A binder for this site on a bacterial cold-shock protein has to cover exposed aromatic rings while accommodating the charged side chains and polar backbone around them. Burying the rings is favorable, but polar groups stripped of water need new partners.

Target: MSKGTVKWFNNQKGYGFICDEEGNDLFVHYSGIVSEMEYKTLKEGAEVEYEVSEGDKGPQAVNVKAV

Starting antibody Fv: VH: EVKLEESGGGLVQPGGSMKLSCVASGFTLSNSIINWVRQSPEKGLEWVAEILTSAYPSGTHYAESVKGRFTISRDDSKSSVYLQMNNLRPEDTGIYYCTRFEHSYFDYWGQGTLVTVSA VL: DIVLTQSPASLAVSLGQRATISCRASESLYDNSRQRLNWFQQKPGQPPKLLIYSGSNLHSGVPARFSGSGSGTDFSLNIHPMEEDDIAMYFCQQTHGEEDTFGGGTKLEIK

Predicted complex (target, then binder):
């Protein structure tokens, strides 16, 4: 489990980037956000916890939740 | 230094096909979102297509005017993004730029490659 | 699609004076605490160059005589004082909708 800050997120397009504790950018798609709401969004600048998915296609943030 | 270089443009007849290439250097293409934007005197600047990072391979999006005819793809091993254009029409004529989408804006653009669709 | 209407289509401004270019969107561009409207400069034979992002933020390396303002549906680009180097086409762009769109452009000239 990792921590970071939402660098930017476009609510209409449904994607953005998280800045990890080392200053690296990590892609996040809305499908990886943990939320009770149907329309999953992230506030820019929010602190988040997440897991890194390292599948065949490169890293992205999954199970992302605000803290 | 971030650099994007387009190639593959030229003259093509209506109904023809053409594949554009965008070679990237100076950044990690696999963690980058790339778009194609075209420009013509008649229509000005038009967004054409987007491909998300390699972590989300189904993340391709197209302008309605090109949907079903154009396919954006990437080959990270060659640091390249492609635009396959089929069933070309005269209104597809323009300068095609590849550009990097960062922080909700296009921060780097290539010099463009000219596509002319004419009988 | 979100329509961006720029005005004027052409503008001539004396050196040292203020140039003001308007961009009106067909719907609000506010999202996630950000006005999703950008401004670009384009000189002949060159790709567009980013000037202003998120309505009013000056992009790195852009002279302070450029400024952006507005919110929701109404936005402006200001250039003051006008310099010879500012002769160009100017475009607004929105990144709020699923499809990005651009304004029709404003040609800026020296009077």
């Amino acid at each position: 489990m990792s921590k970071g800050t939402v660098k930017w997120f476009n609510n209409q397009k449904g994607y953005g980037f998280i800045c990890d504790e080392e200053g690296n950018d990590l892609f996040v798609h809305y499908s990886g956000i943990v939320s009770e709401m149907e329309y999953k969004t992230l506030k820019e600048g929010a602190e988040v916890e997440y897991e890194v998915s390292e599948g065949d296609k490169g890293p992205q943030a999954v199970n992302v939740k605000a803290v | 230094e971030v650099k994007l270089e387009e190639s593959g443009g030229g003259l093509v007849q209506p109904g023809g096909s053409m594949k554009l290439s965008c070679v990237a250097s100076g950044f990690t293409l696999s963690n980058s979102i790339i778009n194609w934007v075209r420009q013509s005197p008649e229509k000005g600047l038009e967004w054409v297509a987007e491909i998300l990072t390699s972590a989300y391979p189904s993340g391709t999006h197209y302008a309605e005017s090109v949907k079903g005819r154009f396919t954006i793809s990437r080959d990270d091993s060659k640091s390249s993004v492609y635009l396959q254009m089929n069933n070309l029409r005269p209104e597809d004529t323009g300068i095609y730029y590849c550009t990097r989408f960062e922080h909700s804006y296009f921060d780097y653009w290539g010099q463009g490659t000219l596509v002319t669709v004419s009988a | 699609d979100i329509v961006l209407t720029q005005s004027p289509a052409s503008l001539a401004v004396s050196l040292g004076q203020r140039a003001t270019i308007s961009c009106r969107a067909s719907e609000s561009l506010y999202d996630n605490s950000r006005q999703r409207l950008n401004w670009f400069q384009q000189k002949p034979g060159q790709p567009p160059k980013l000037l202003i992002y998120s309505g009013s933020n000056l992009h790195s390396g852009v002279p302070a005589r450029f400024s952006g303002s507005g919110s929701g549906t109404d936005f402006s680009l200001n250039i003051h004082p006008m310099e010879e180097d500012d002769i160009a086409m100017y475009f607004c762009q929105q990144t709020h909708g699923e499809e990005d769109t651009f304004g029709g452009g404003t040609k800026l000239e020296i009077k």

Binder residues are marked HC (heavy chain) or LC (light chain) and numbered sequentially along each chain; unmarked residues belong to the target. All structures and binding effects here are computed, not measured in a laboratory.

The target's strands display W8, Y15, F17, F27 and H29, along with K7 and D25, while K13, E44 and K57 lie in loops. Each mutant is made from the working design, the best so far, and compared with it.

## Mutant 1

I need a binder at least as good as the starting design. Does HC H103->W with LC R36->K clear that bar?

Result: No, it is predicted to fall far short. Originally, HC H103 in CDR-H3 rests against K7 and W8, while LC R36 in CDR-L1 touches N10, hydrogen-bonds to the F9 backbone and pairs with E44. The mutant cannot be placed reliably, so contacts cannot explain the loss.

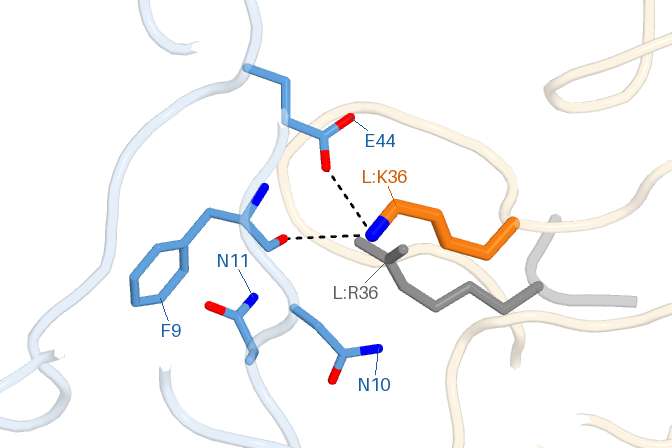
LC R36->K near F9, N10, N11 and E44, with the old side chain gray, the new one orange and target residues blue. Dashes in these pictures mark polar contacts in a single prediction; the text counts only contacts that most of the models share.

## Mutant 2

Is LC D31->N with LC D100->T bad news for binding?

Result: Yes, predicted binding suffers badly. LC D31 in CDR-L1 hydrogen-bonds to N11, and LC D100 in CDR-L3 forms a salt bridge with K13. Removing both negative charges may undo these polar anchors, although the mutant yields no trustworthy structure.

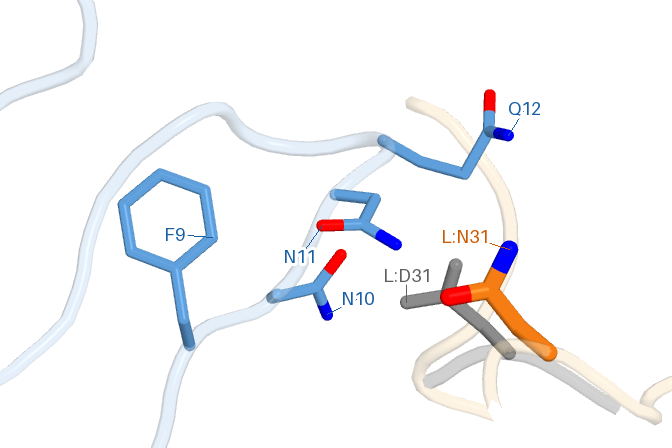
LC D31->N, overlaid on the earlier pose, near F9, N10, N11 and Q12.

## Mutant 3

True or false: LC R34->Y with LC H96->Q changes binding very little?

Result: False; modelled binding deteriorates. In CDR-L1, tyrosine lies against E44 but cannot reproduce arginine's salt bridge. In CDR-L3, glutamine only grazes N10 and Q12, where histidine packed against Q12. Either loss could matter.

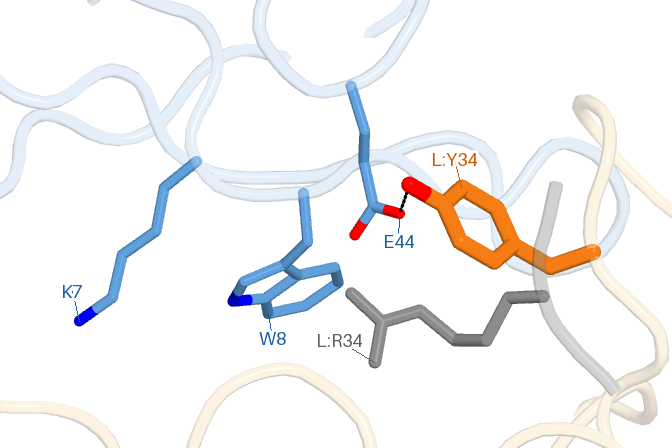
LC R34->Y with K7, W8 and E44.

## Mutant 4

Before ordering HC A55->S with LC R36->W, should I expect better or worse binding?

Result: Better; predicted binding improves, and both mutations enter the working design. In CDR-H2, alanine contacted only Q60. Serine keeps that backbone hydrogen bond, packs against G58 and adds bonds to the K57 and P59 backbones. LC W36 trades arginine's polar bonds for packing against W8, F9 and N10.

Nearby, HC S104 replaces HC H103 against W8, and LC D31 and LC N32 lose some contact. A small hydroxyl plausibly suits the exposed backbone, and a broad ring the surface around F9, but their contributions cannot be separated.

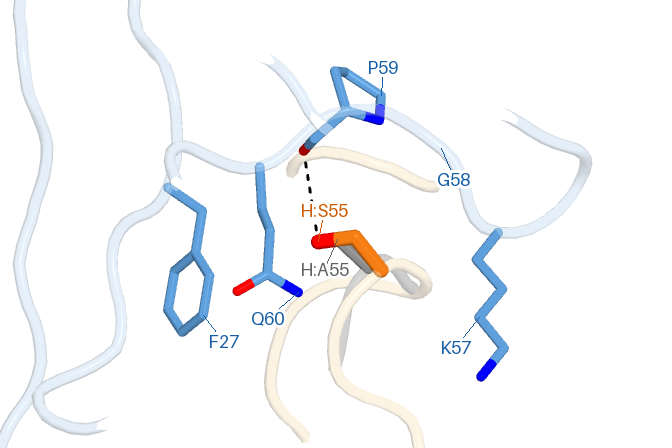
HC A55->S with F27, K57, G58, P59 and Q60.

## Mutant 5

Could LC E98->L weaken the interaction?

Result: Unlikely; it is expected to stay similar, and the mutation is not kept. Both side chains merely brush Q12 and K13, so this CDR-L3 position probably contributes little, whether charged or hydrophobic.

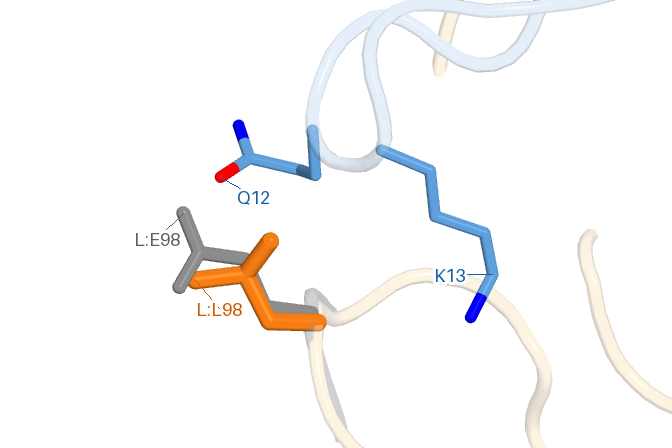
LC E98->L with Q12 and K13.

## Mutant 6

If the binder carried HC H103->D, would binding get stronger?

Result: No, computed binding stays about the same, and histidine remains. Aspartate exchanges a hydrogen bond and packing with K7 for a salt bridge, while HC F101 loses contact with Y15. The gains and losses may cancel.

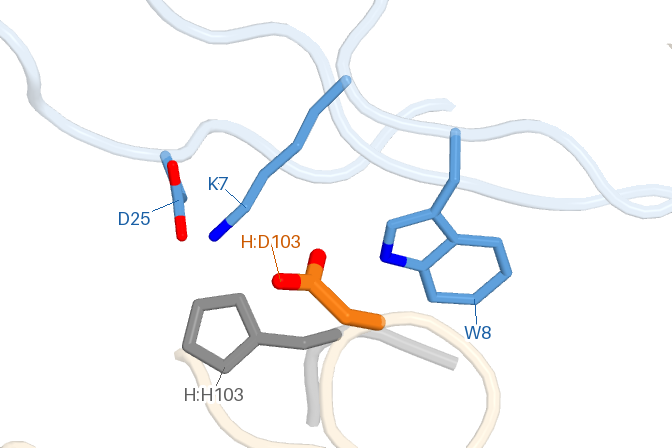
HC H103->D with K7, W8 and D25.

## Mutant 7

Does HC L52->M with LC S33->R at least match the working design?

Result: No, its predicted binding falls far short. In CDR-H2, methionine covers Y15 and F27 as leucine did. In CDR-L1, serine hardly reached E44; arginine bonds to that residue's backbone but presses against the positively charged K43. HC S104 also leaves W8. Charge repulsion is a plausible cause, though methionine may share the blame.

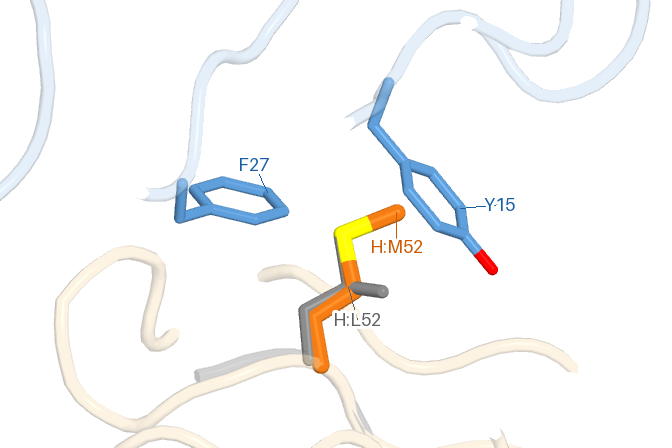
HC L52->M with Y15 and F27.

## Mutant 8

Does HC I33->E with LC D31->N spell trouble?

Result: Yes, modelled binding suffers severely, and no dependable pose emerges. HC I33 in CDR-H1 lies against Y15, F17 and F27, where burying a carboxylate should be costly. However, LC D31->N, which alters a partner of N11, also appeared in mutant 2 and could contribute to both losses.

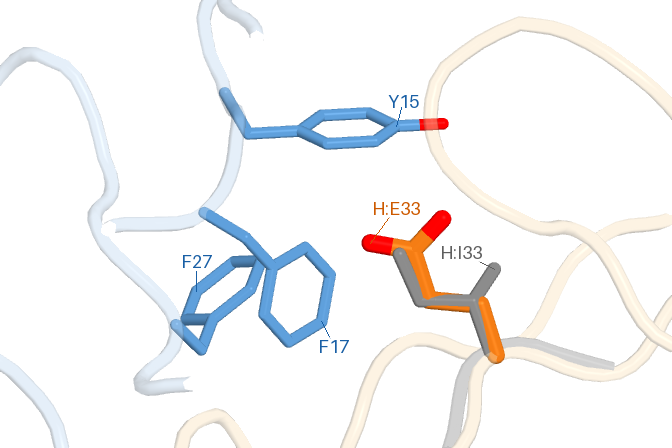
HC I33->E, overlaid on the earlier pose, with Y15, F17 and F27.

## Mutant 9

True or false: HC F101->Y makes little difference to binding?

Result: True, according to the prediction, and phenylalanine stays. Either ring at this CDR-H3 position sits against W8 and Y15, and the extra hydroxyl appears to add nothing useful.

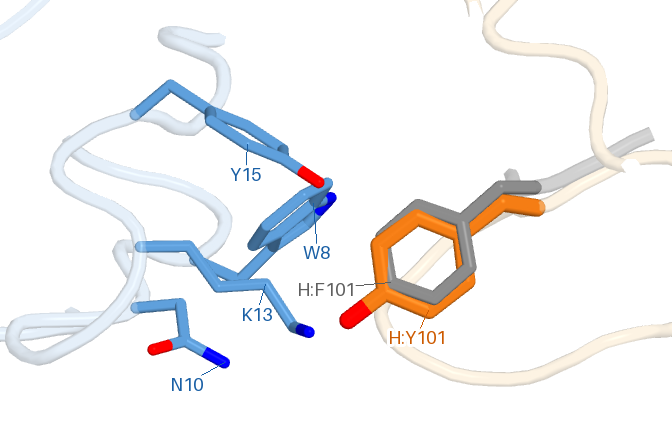
HC F101->Y with W8, N10, K13 and Y15.

## Mutant 10

I am considering LC R34->N with LC G97->D. Does it bind better or worse?

Result: Worse; predicted binding drops. The short, neutral asparagine scarcely reaches E44, while aspartate in CDR-L3 preserves glycine's backbone bond to K13. HC F101 gains contact with K13, but HC H103 loses its bond to K7 and HC S104 its contact with W8. As in mutant 3, the E44 salt bridge disappears, suggesting that it matters.

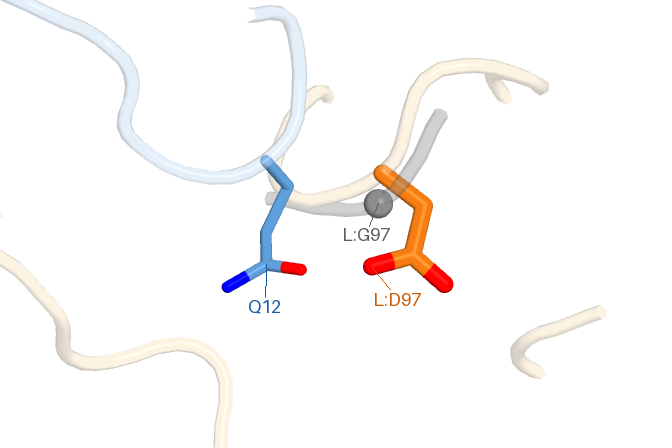
LC G97->D with Q12.

## Mutant 11

Could HC Y56->H with HC S104->L loosen the interaction?

Result: Yes, it is predicted to weaken. In CDR-H2, histidine retains tyrosine's hydrogen bond and packing with H29 but loses F27. In CDR-H3, leucine meets W8 as serine did. Reduced aromatic coverage or extra bulk beside W8 could be responsible.

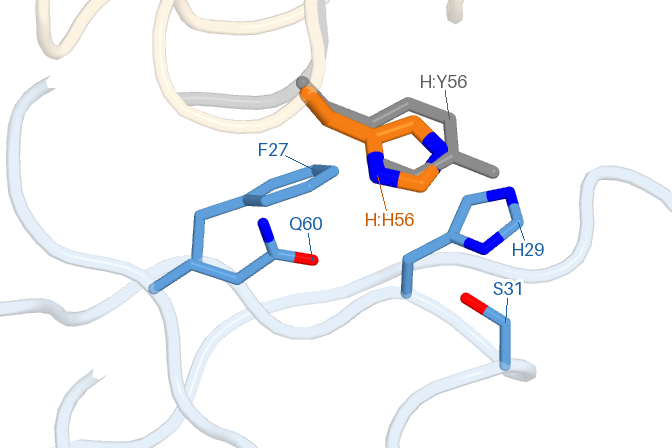
HC Y56->H with F27, H29, S31 and Q60.

## Mutant 12

Would HC S55->K with LC R34->F strengthen binding?

Result: No, computed binding weakens sharply instead. Lysine may be too long for serine's place against the K57 to Q60 stretch, and phenylalanine cannot form arginine's salt bridge with E44. Without a credible pose for the mutant, both explanations remain tentative.

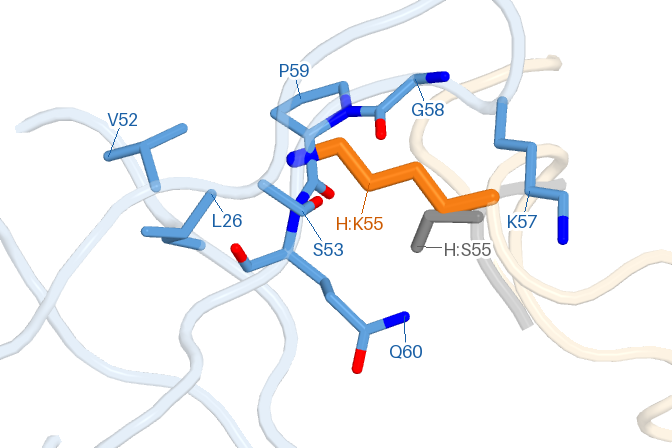
HC S55->K, overlaid on the earlier pose, with target residues including K57, G58, P59 and Q60.

## Mutant 13

The bar is the working design. Does HC L52->I with HC S55->P reach it?

Result: Yes, it roughly matches it in the prediction, though neither mutation is kept. Isoleucine preserves the packing against Y15 and F27. Proline touches Q60 but gives up serine's hydrogen bonds. HC Y56 also loses F27 and its bond to H29, and LC H96 leaves Q12. The contacts do not explain why this costs so little.

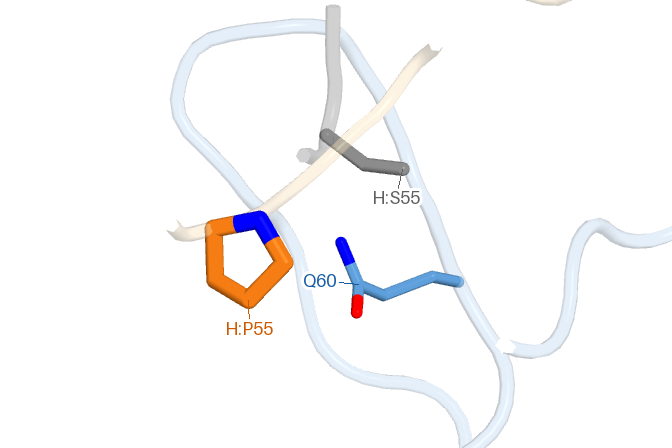
HC S55->P beside Q60, with the old binder overlaid on the new pose.

## Mutant 14

Is HC I33->L with HC Y56->Q bad news?

Result: No, the prediction is neutral, and the working design stands. Leucine covers Y15, F17 and F27 like isoleucine. Glutamine still lies against F27 and H29 but hydrogen-bonds to Q60 instead of H29, while HC S55 loses its bond to P59. Keeping the rings covered may matter more than these particular bonds.

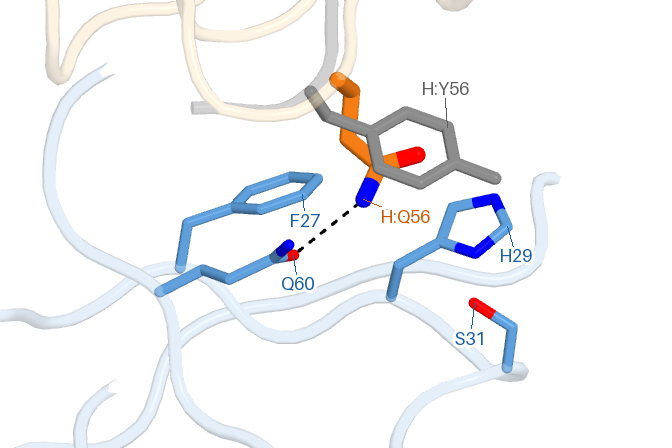
HC Y56->Q with F27, H29, S31 and Q60.

## Mutant 15

True or false: HC S104->G leaves binding nearly unchanged?

Result: False; predicted binding improves, and glycine joins the working design. It gives up most of serine's contact with W8, but HC H103 now settles against W8 and HC F101 against K13. Removing a side chain may give CDR-H3 the room or backbone freedom to seat its neighbors better.

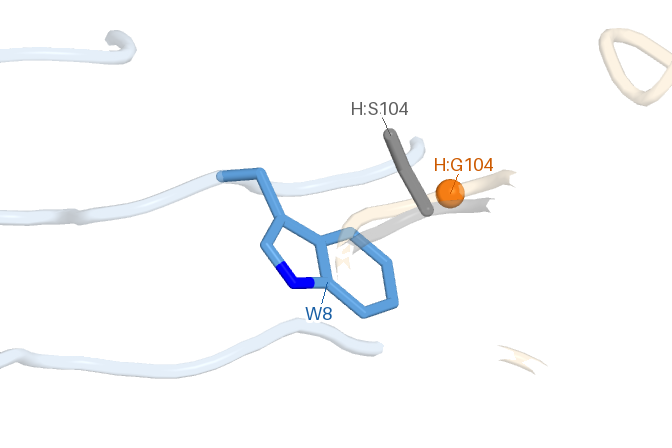
HC S104->G with W8.

## Mutant 16

If I order HC F101->E with LC D100->R, will it bind better or worse?

Result: Much worse; modelled binding drops steeply. Phenylalanine covered W8, K13 and Y15, whereas glutamate only skims Y15, and HC H103 also leaves W8. LC R100 puts a positive charge beside K13, where aspartate made a salt bridge. New hydrogen bonds, including arginine's to Y15, apparently cannot offset the lost packing and reversed charge.

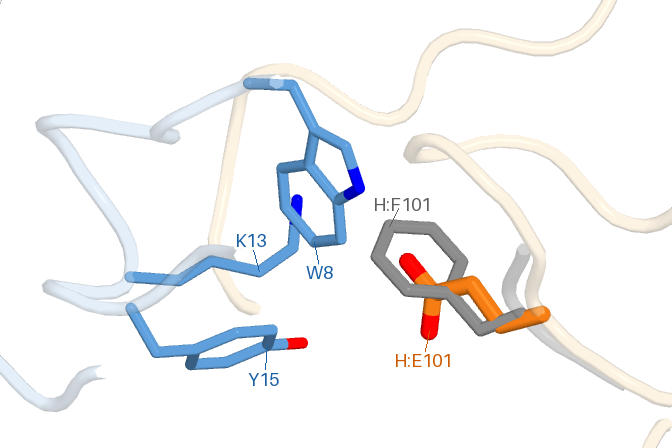
HC F101->E with W8, K13 and Y15.

## Mutant 17

Could HC T53->V with HC H103->D weaken the interaction?

Result: Unlikely; it is expected to strengthen, and both mutations are carried forward. In CDR-H2, valine keeps threonine's contacts with F17 and F27, offering these rings a methyl in place of a hydroxyl. Aspartate trades packing against K7 and W8 for a K7 salt bridge, at the price of sitting near the negative D25.

HC H103->D alone was neutral in mutant 6, which hints at a role for valine. That comparison preceded HC S104->G, however, so the credit remains uncertain.

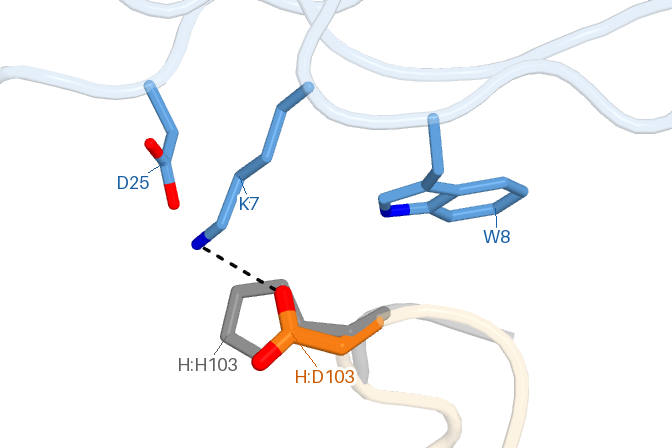
HC H103->D with K7, W8 and D25.

## Mutant 18

With HC S30->R and HC Y56->F, would binding get stronger?

Result: No, predicted binding stays about level, and neither mutation is adopted. In CDR-H1, serine had no lasting contact, and arginine only grazes K57, G58 and P59. Phenylalanine keeps tyrosine's packing against F27 and H29 without the hydrogen bond, suggesting that the hydroxyl is dispensable. Elsewhere, LC W36 gains W8, while HC V53 loses F17 and HC N31 its bond to the D25 backbone.

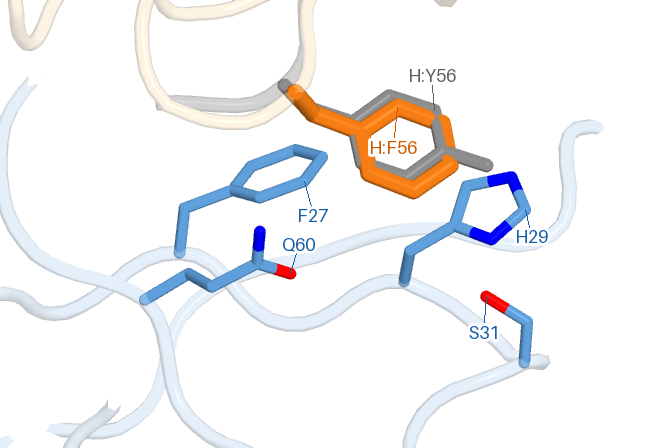
HC Y56->F with F27, H29, S31 and Q60.

## What the target wants

The overall best is mutant 17, which carries HC T53->V, HC A55->S, HC H103->D, HC S104->G and LC R36->W. It is predicted to bind far better than the starting design, with a confidently modelled interface.

Final design: VH: EVKLEESGGGLVQPGGSMKLSCVASGFTLSNSIINWVRQSPEKGLEWVAEILVSSYPSGTHYAESVKGRFTISRDDSKSSVYLQMNNLRPEDTGIYYCTRFEDGYFDYWGQGTLVTVSA VL: DIVLTQSPASLAVSLGQRATISCRASESLYDNSRQWLNWFQQKPGQPPKLLIYSGSNLHSGVPARFSGSGSGTDFSLNIHPMEEDDIAMYFCQQTHGEEDTFGGGTKLEIK

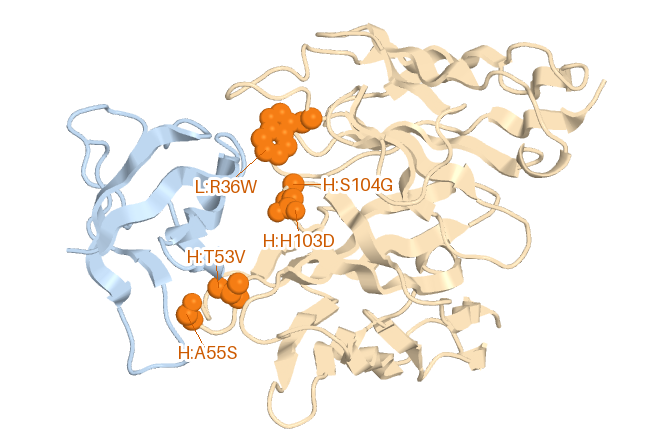
The final complex, with the target pale blue, the binder pale orange and side chains that differ from the start as orange spheres.

The predictions favor hydrophobic cover for the aromatic strands: aliphatic side chains at HC 33, HC 52 and HC 53 over Y15, F17 and F27, and a ring at HC 101 against W8 and Y15. HC 56 accepts tyrosine, phenylalanine or glutamine, each able to reach F27 and H29. Glycine at HC 104 is the only mutation predicted to help when tested alone. Serine at HC 55 and tryptophan at LC 36 are favored as a pair, as are valine at HC 53 and aspartate at HC 103, facing K7.

Around this core, the predictions favor keeping complementary polar partners: LC R34 for E44, LC D100 for K13 and LC D31 for N11. They argue against glutamate on the aromatic face, arginine beside K13 or K43, and a long charged side chain at HC 55. Each warning comes from paired mutations, so the individual costs are inferred.